Substitutions in a minibinder against a DUF3806 domain-containing protein

The target, a DUF3806 domain-containing protein from Bacteroidota (possibly just one domain of it): MNSDQQKIKSLLTKLVEGQEFKIKPATKEQIDIFTQRAVDNNVDSKVIQQLVDLYEVADFFNYEIIIGFHHCDDLTIFEWWGDKELWLGQRDFNTLRWTNNKFCLGDASTISFSADYEFDTLIELIEGCIKDIDKANYLDQQTK

The starting binder, 78 residues long: GKKEELLNAIQETYSKMLNMMDAHYNQFMFYVKRALDNNDEGEAREKILEATDWFEEYMRQLVKVFFKRVRRHVRRIL

Backbone model:
Amino acid sequence: MNSDQQKIKSLLTKLVEGQEFKIKPATKEQIDIFTQRAVDNNVDSKVIQQLVDLYEVADFFNYEIIIGFHHCDDLTIFEWWGDKELWLGQRDFNTLRWTNNKFCLGDASTISFSADYEFDTLIELIEGCIKDIDKANYLDQQTK
Amino acid sequence: GKKEELLNAIQETYSKMLNMMDAHYNQFMFYVKRALDNNDEGEAREKILEATDWFEEYMRQLVKVFFKRVRRHVRRIL
């Protein structure tokens, strides 16, 4: 497990800490299928590697509709939002996408993404999602 | 007051859900068109049925998010 994968595993494990949730990697065959589809869709090799790093740690990481990444062989990843966009998953009402050479957390219906929700790496996207989740949880506890 | 705040929060939440549902619907229709344009009828049928299953799941997820956020607003405001 490389250093990026160790970080991804740490972040995802922390999200489900204290819960009955099992993080399960994709199989080699599933990863090979994803990789070939990504190559066929002209996805940059550095983006492919980051997504493979995720899927080798966790396939279909879907935590109680709070945050979820699609199964790596989900056909909608490559064609759902546009020709040059990847639909990676969902956080609350927001999509997780690769678009305009950035990993993005954003409302699909908005005409703009906040700069605070565009990231250079997948790890930064995951960290951004965790920050967003933590903010929401803090506000909920403040109003009880 | 609290009445206006809660009503506005629910309305905003509903509007966000509808916008996301509309975005997913538009992408589903785009996918259907491409499936029909690029494949024979049998292959298009299979692709569209599979995409329909995923579309249904994503709509269900959005509805669950809506109710979760409404409950959160009620607890926060009242």

All structures and binding outcomes here are computed predictions, with nothing measured at the bench. The site has two aromatic patches, one around target Phe93 and one formed by Trp80, Trp81 and Trp87, with the acidic Asp74, Asp92 and Asp140 around them. The binder meets it with two helices. Every substitution is in the binder, and each design is compared with the baseline, meaning the best design so far.

Given alanine 23 to leucine, the first design is expected to bind better than the start. On helix 1, alanine reaches only target Trp81, while leucine also reaches Trp80 and Trp87, probably filling this hydrophobic patch more fully. The binder shifts too: its Gln27 picks up target Thr76 and Trp87, and its His24 loses a hydrogen bond to target Trp80. Leu23 joins the baseline.

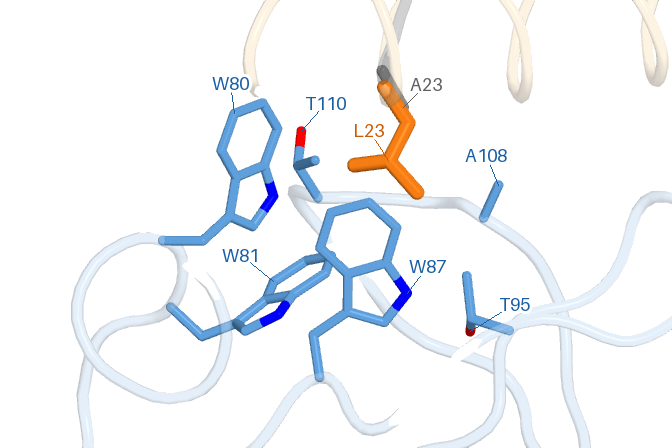
Alanine 23 to leucine beside target Trp80, Trp81 and Trp87, with the old side chain gray, the new one orange and target residues blue. Dashes in these pictures mark polar contacts in a single prediction; the discussion ignores those that don't recur across predictions.

Asparagine 19 to tyrosine with glutamine 27 to tyrosine seems unfavorable to predicted binding. In the baseline, Asn19 only grazes target Ala108, but Gln27 hydrogen bonds to target Asp74 and Thr76. The variant has no reliable pose, so I can only suggest that a rigid ring fails to replace those bonds.

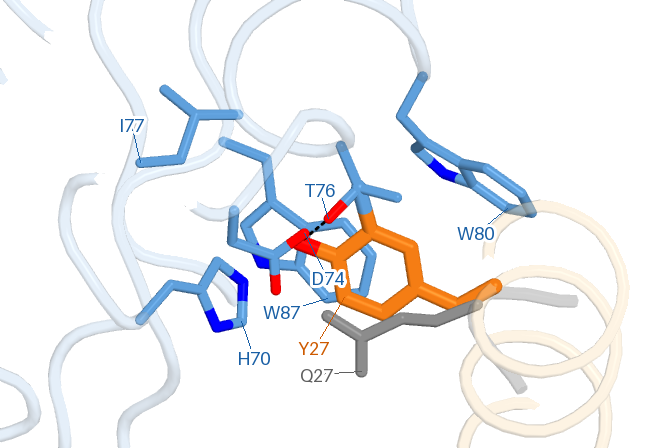
Glutamine 27 to tyrosine near target Asp74, Thr76 and Trp87.

If I had to sum up methionine 17 to phenylalanine plus glutamine 27 to isoleucine, the prediction is far worse. Binder Met17 rests on target Phe93, where a stiffer side chain may fit poorly, and isoleucine cannot make Gln27's side-chain hydrogen bonds. The new pose is uncertain, and either substitution could be responsible.

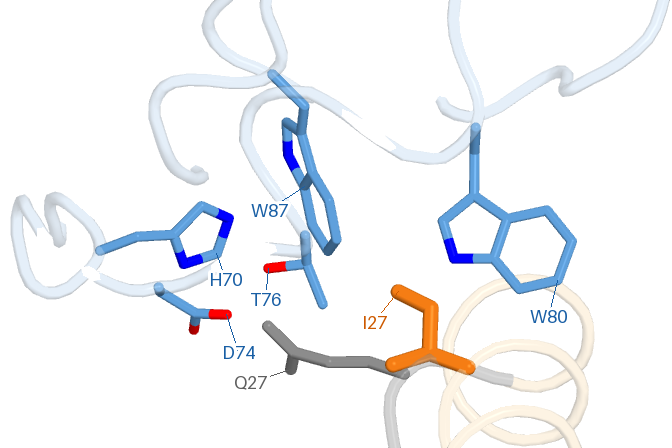
Glutamine 27 to isoleucine near target Asp74, Thr76 and Trp87.

What lysine 16 to tyrosine does, basically, is sharply reduce predicted binding. Lys16, on helix 1, lies against target Phe93, presumably using its flexible hydrocarbon stem. A bulky ring may not fit the same space, though there is no trustworthy pose to check.

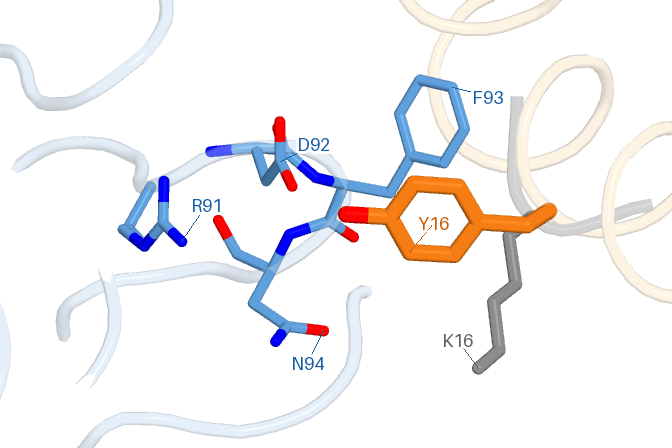
Lysine 16 to tyrosine beside target Asp92, Phe93 and Asn94.

Methionine 17 to arginine with tyrosine 31 to arginine shifts modelled binding strongly for the worse. In the baseline, Met17 touches target Phe93 and Tyr31 hydrogen bonds to target Asp74. Burying a charge beside Phe93 could be costly, but the variant cannot be placed reliably and neither arginine is tested alone.

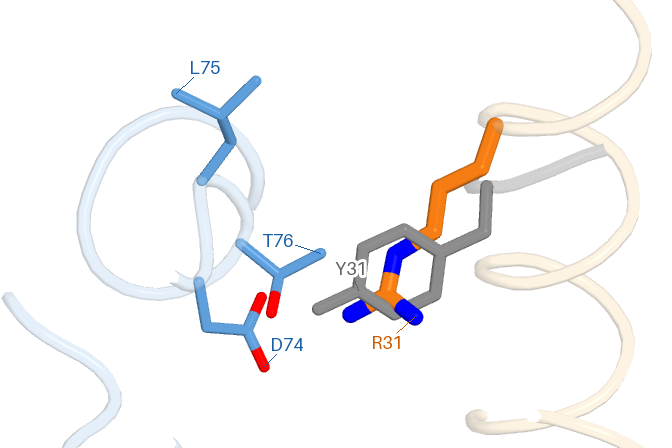
Tyrosine 31 to arginine near target Asp74, Leu75 and Thr76.

With lysine 68 to leucine, the modelled complex seems more loosely bound. Lys68, on helix 2, only brushes target Asp140. Opposite charges attract without close packing, so leucine may forfeit a useful pull, although its own position is unresolved.

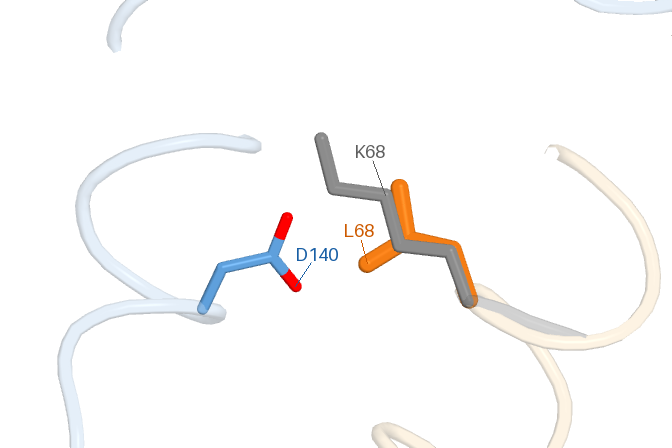
Lysine 68 to leucine near target Asp140.

Given leucine 23 to tyrosine and leucine 62 to lysine, the design is expected to fall short of the baseline. Binder Leu23 sits among the target's tryptophans, and binder Leu62 contacts target Ile65 and Phe93. No dependable pose emerges; crowding at the first patch and charge at the second are both plausible causes.

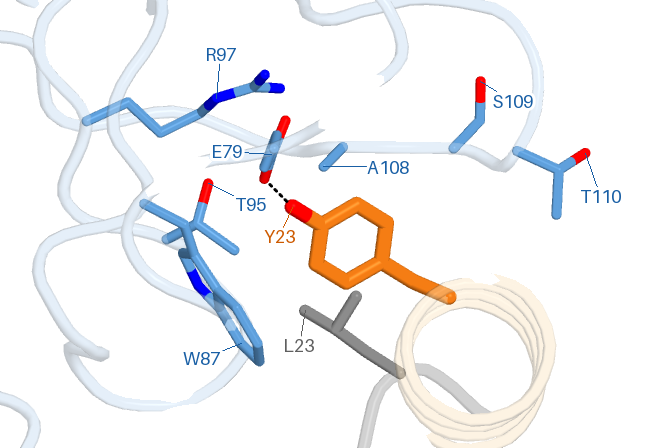
Leucine 23 to tyrosine near target Trp87, Thr95 and Ala108.

It seems that phenylalanine 66 to leucine is unfavorable to computed binding. Phe66, on helix 2, makes only glancing contact with target Phe93, and the variant's pose is unsettled. The contacts don't explain this loss.

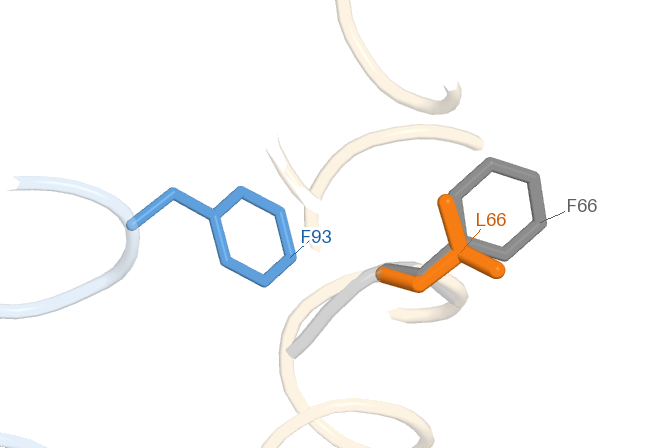
Phenylalanine 66 to leucine near target Phe93.

Lysine 16 to isoleucine plus asparagine 26 to leucine is predicted to be, in a word, worse. The original side chains lean on target Phe93 and Trp80, respectively. Making both more hydrophobic yields no convincing pose, so an aromatic neighbor is apparently not reason enough to remove a polar group.

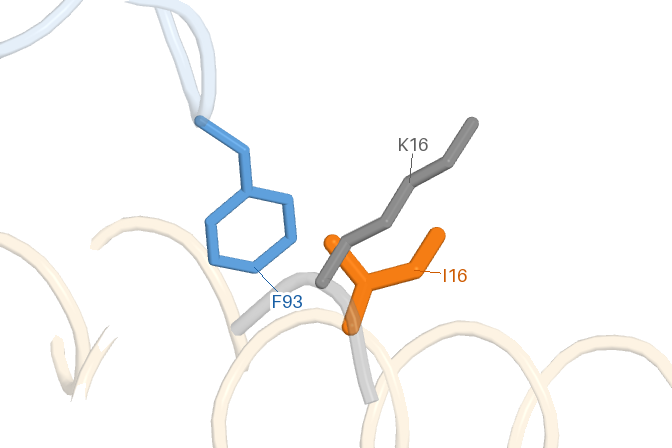
Lysine 16 to isoleucine beside target Phe93.

What lysine 16 to isoleucine does when paired with tryptophan 54 to glutamate is greatly reduce expected binding. The pair alters a contact with target Phe93 and removes the helix 2 ring resting on target Phe60. With the new arrangement unclear, I can't divide the blame.

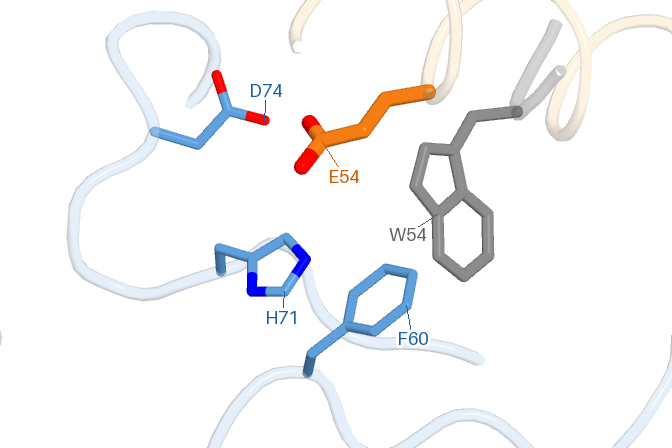
Tryptophan 54 to glutamate near target Phe60, His71 and Asp74.

Arginine 34 to histidine with arginine 69 to lysine shifts predicted binding strongly for the better. His34 touches target Leu75 as the arginine does, and Lys69 keeps both the salt bridge to target Asp92 and the packing against Phe93. Elsewhere, binder Tyr31 gains packing with target Asp74, while binder Asn26 leaves target Trp80. Smaller side chains may fit more easily, but these modest changes don't account for so large a gain. Both substitutions carry forward.

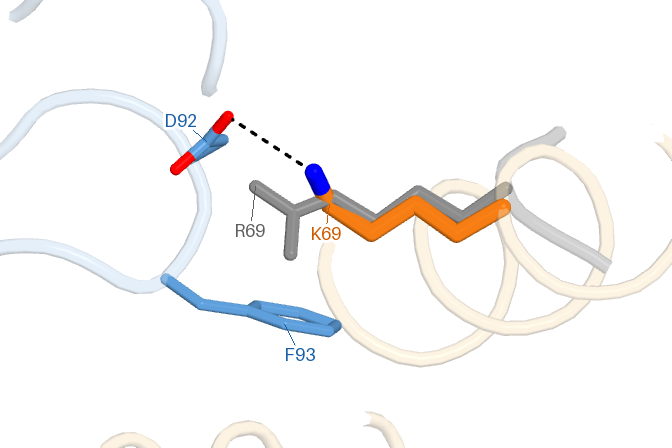
Arginine 69 to lysine beside target Asp92 and Phe93.

With phenylalanine 30 to leucine, the computed complex seems less tightly bound. Either side chain reaches from helix 1 to target Leu75, Thr76 and Glu79, but the ring probably covers them better. Binder Tyr31 also loses its packing against target Thr76, and gains such as a hydrogen bond from binder Gln27 to target Asp74 apparently don't compensate.

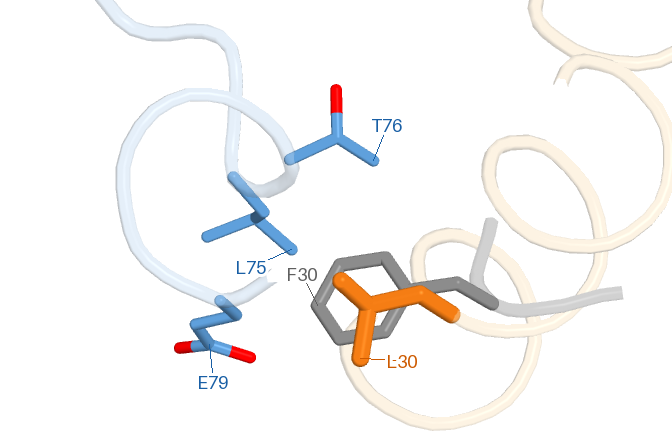
Phenylalanine 30 to leucine beside target Leu75, Thr76 and Glu79.

Given tryptophan 54 to glutamate alone, the design is expected to roughly equal the baseline. Glutamate hardly reaches target Phe60, so the tryptophan's packing there looks dispensable. That casts suspicion on Ile16 in the earlier pair, although the baseline has changed since. Trp54 stays.

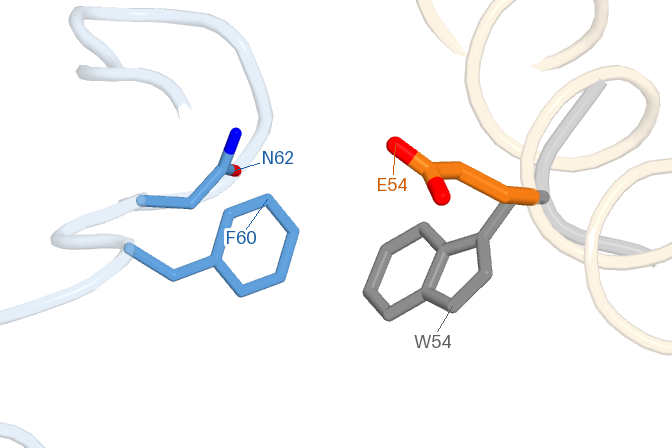
Tryptophan 54 to glutamate near target Phe60 and Asn62.

Histidine 24 to arginine with aspartate 37 to glutamate seems favorable to predicted binding. His24 simply touches target Gln90, whereas the longer arginine hydrogen bonds to it and lies against target Trp87. Position 37, further along helix 1, has no lasting target contact either way. The arginine's contacts offer a plausible explanation, but neither substitution is isolated, and both enter the baseline.

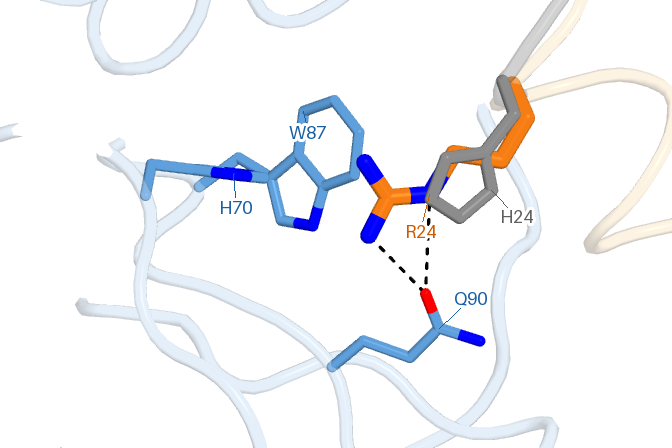
Histidine 24 to arginine near target His70, Trp87 and Gln90.

If I had to sum up tryptophan 54 to glutamate on this new baseline, the prediction is neutral. Neither residue now holds a steady contact with the target, which fits the indifference. The baseline keeps Trp54.

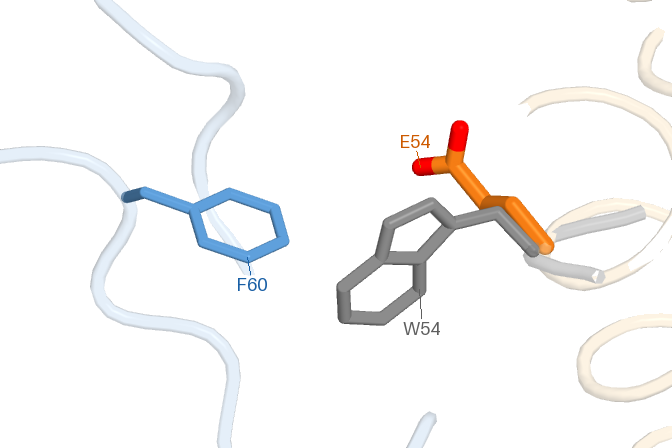
Tryptophan 54 to glutamate near target Phe60.

What tyrosine 31 to histidine plus arginine 72 to valine does is leave predicted binding about as it is. His31 preserves the hydrogen bond to target Asp74 and the packing against Thr76. Val72 gives up a salt bridge to target Asp140, while binder Gln27 gains a hydrogen bond to target Asp74. The bridge may matter little, or the effects may cancel. Neither substitution is kept.

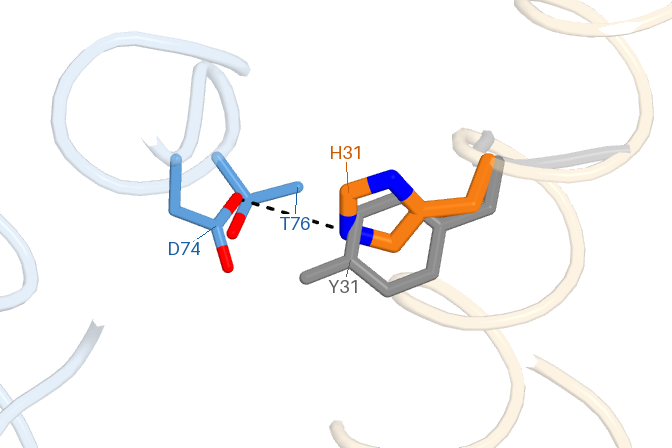
Tyrosine 31 to histidine beside target Asp74 and Thr76.

The best design overall carries Leu23, Arg24, His34, Glu37 and Lys69. Its interface is confidently modelled, and it is predicted to bind far better than the start.

Its sequence: GKKEELLNAIQETYSKMLNMMDLRYNQFMFYVKHALENNDEGEAREKILEATDWFEEYMRQLVKVFFKKVRRHVRRIL

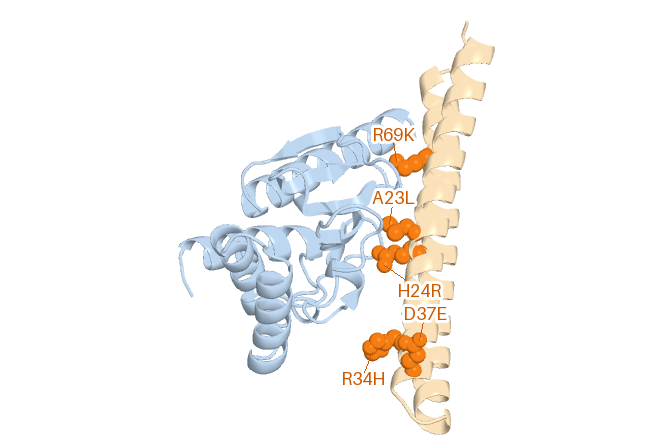
The whole final complex, with the target pale blue, the binder pale orange and side chains that differ from the start as orange spheres.

So what does this target want? Along binder helix 1, the predictions favor leucine at 23 against the target's tryptophans and phenylalanine at 30 over target Leu75, Thr76 and Glu79. Alongside these go side chains that both pack and hydrogen bond: Arg24 to target Gln90, Gln27 to target Thr76, and tyrosine or perhaps histidine at 31 to target Asp74.

Around target Phe93 and Ile65, they favor flexible or aliphatic binder residues: Lys16, Met17, Met20, Leu62 and Val65. On helix 2, lysines at 68 and 69 suit target Asp140 and Asp92, with Lys69 tested only alongside His34. Binder position 54 looks tolerant, and 72 may be. The predictions argue against tyrosine at 16 and leucine at 30, 66 or 68. Less certainly, since the evidence comes from pairs, they also discourage positive charge at 17 or 62 and ring-bearing or hydrophobic replacements for Gln27.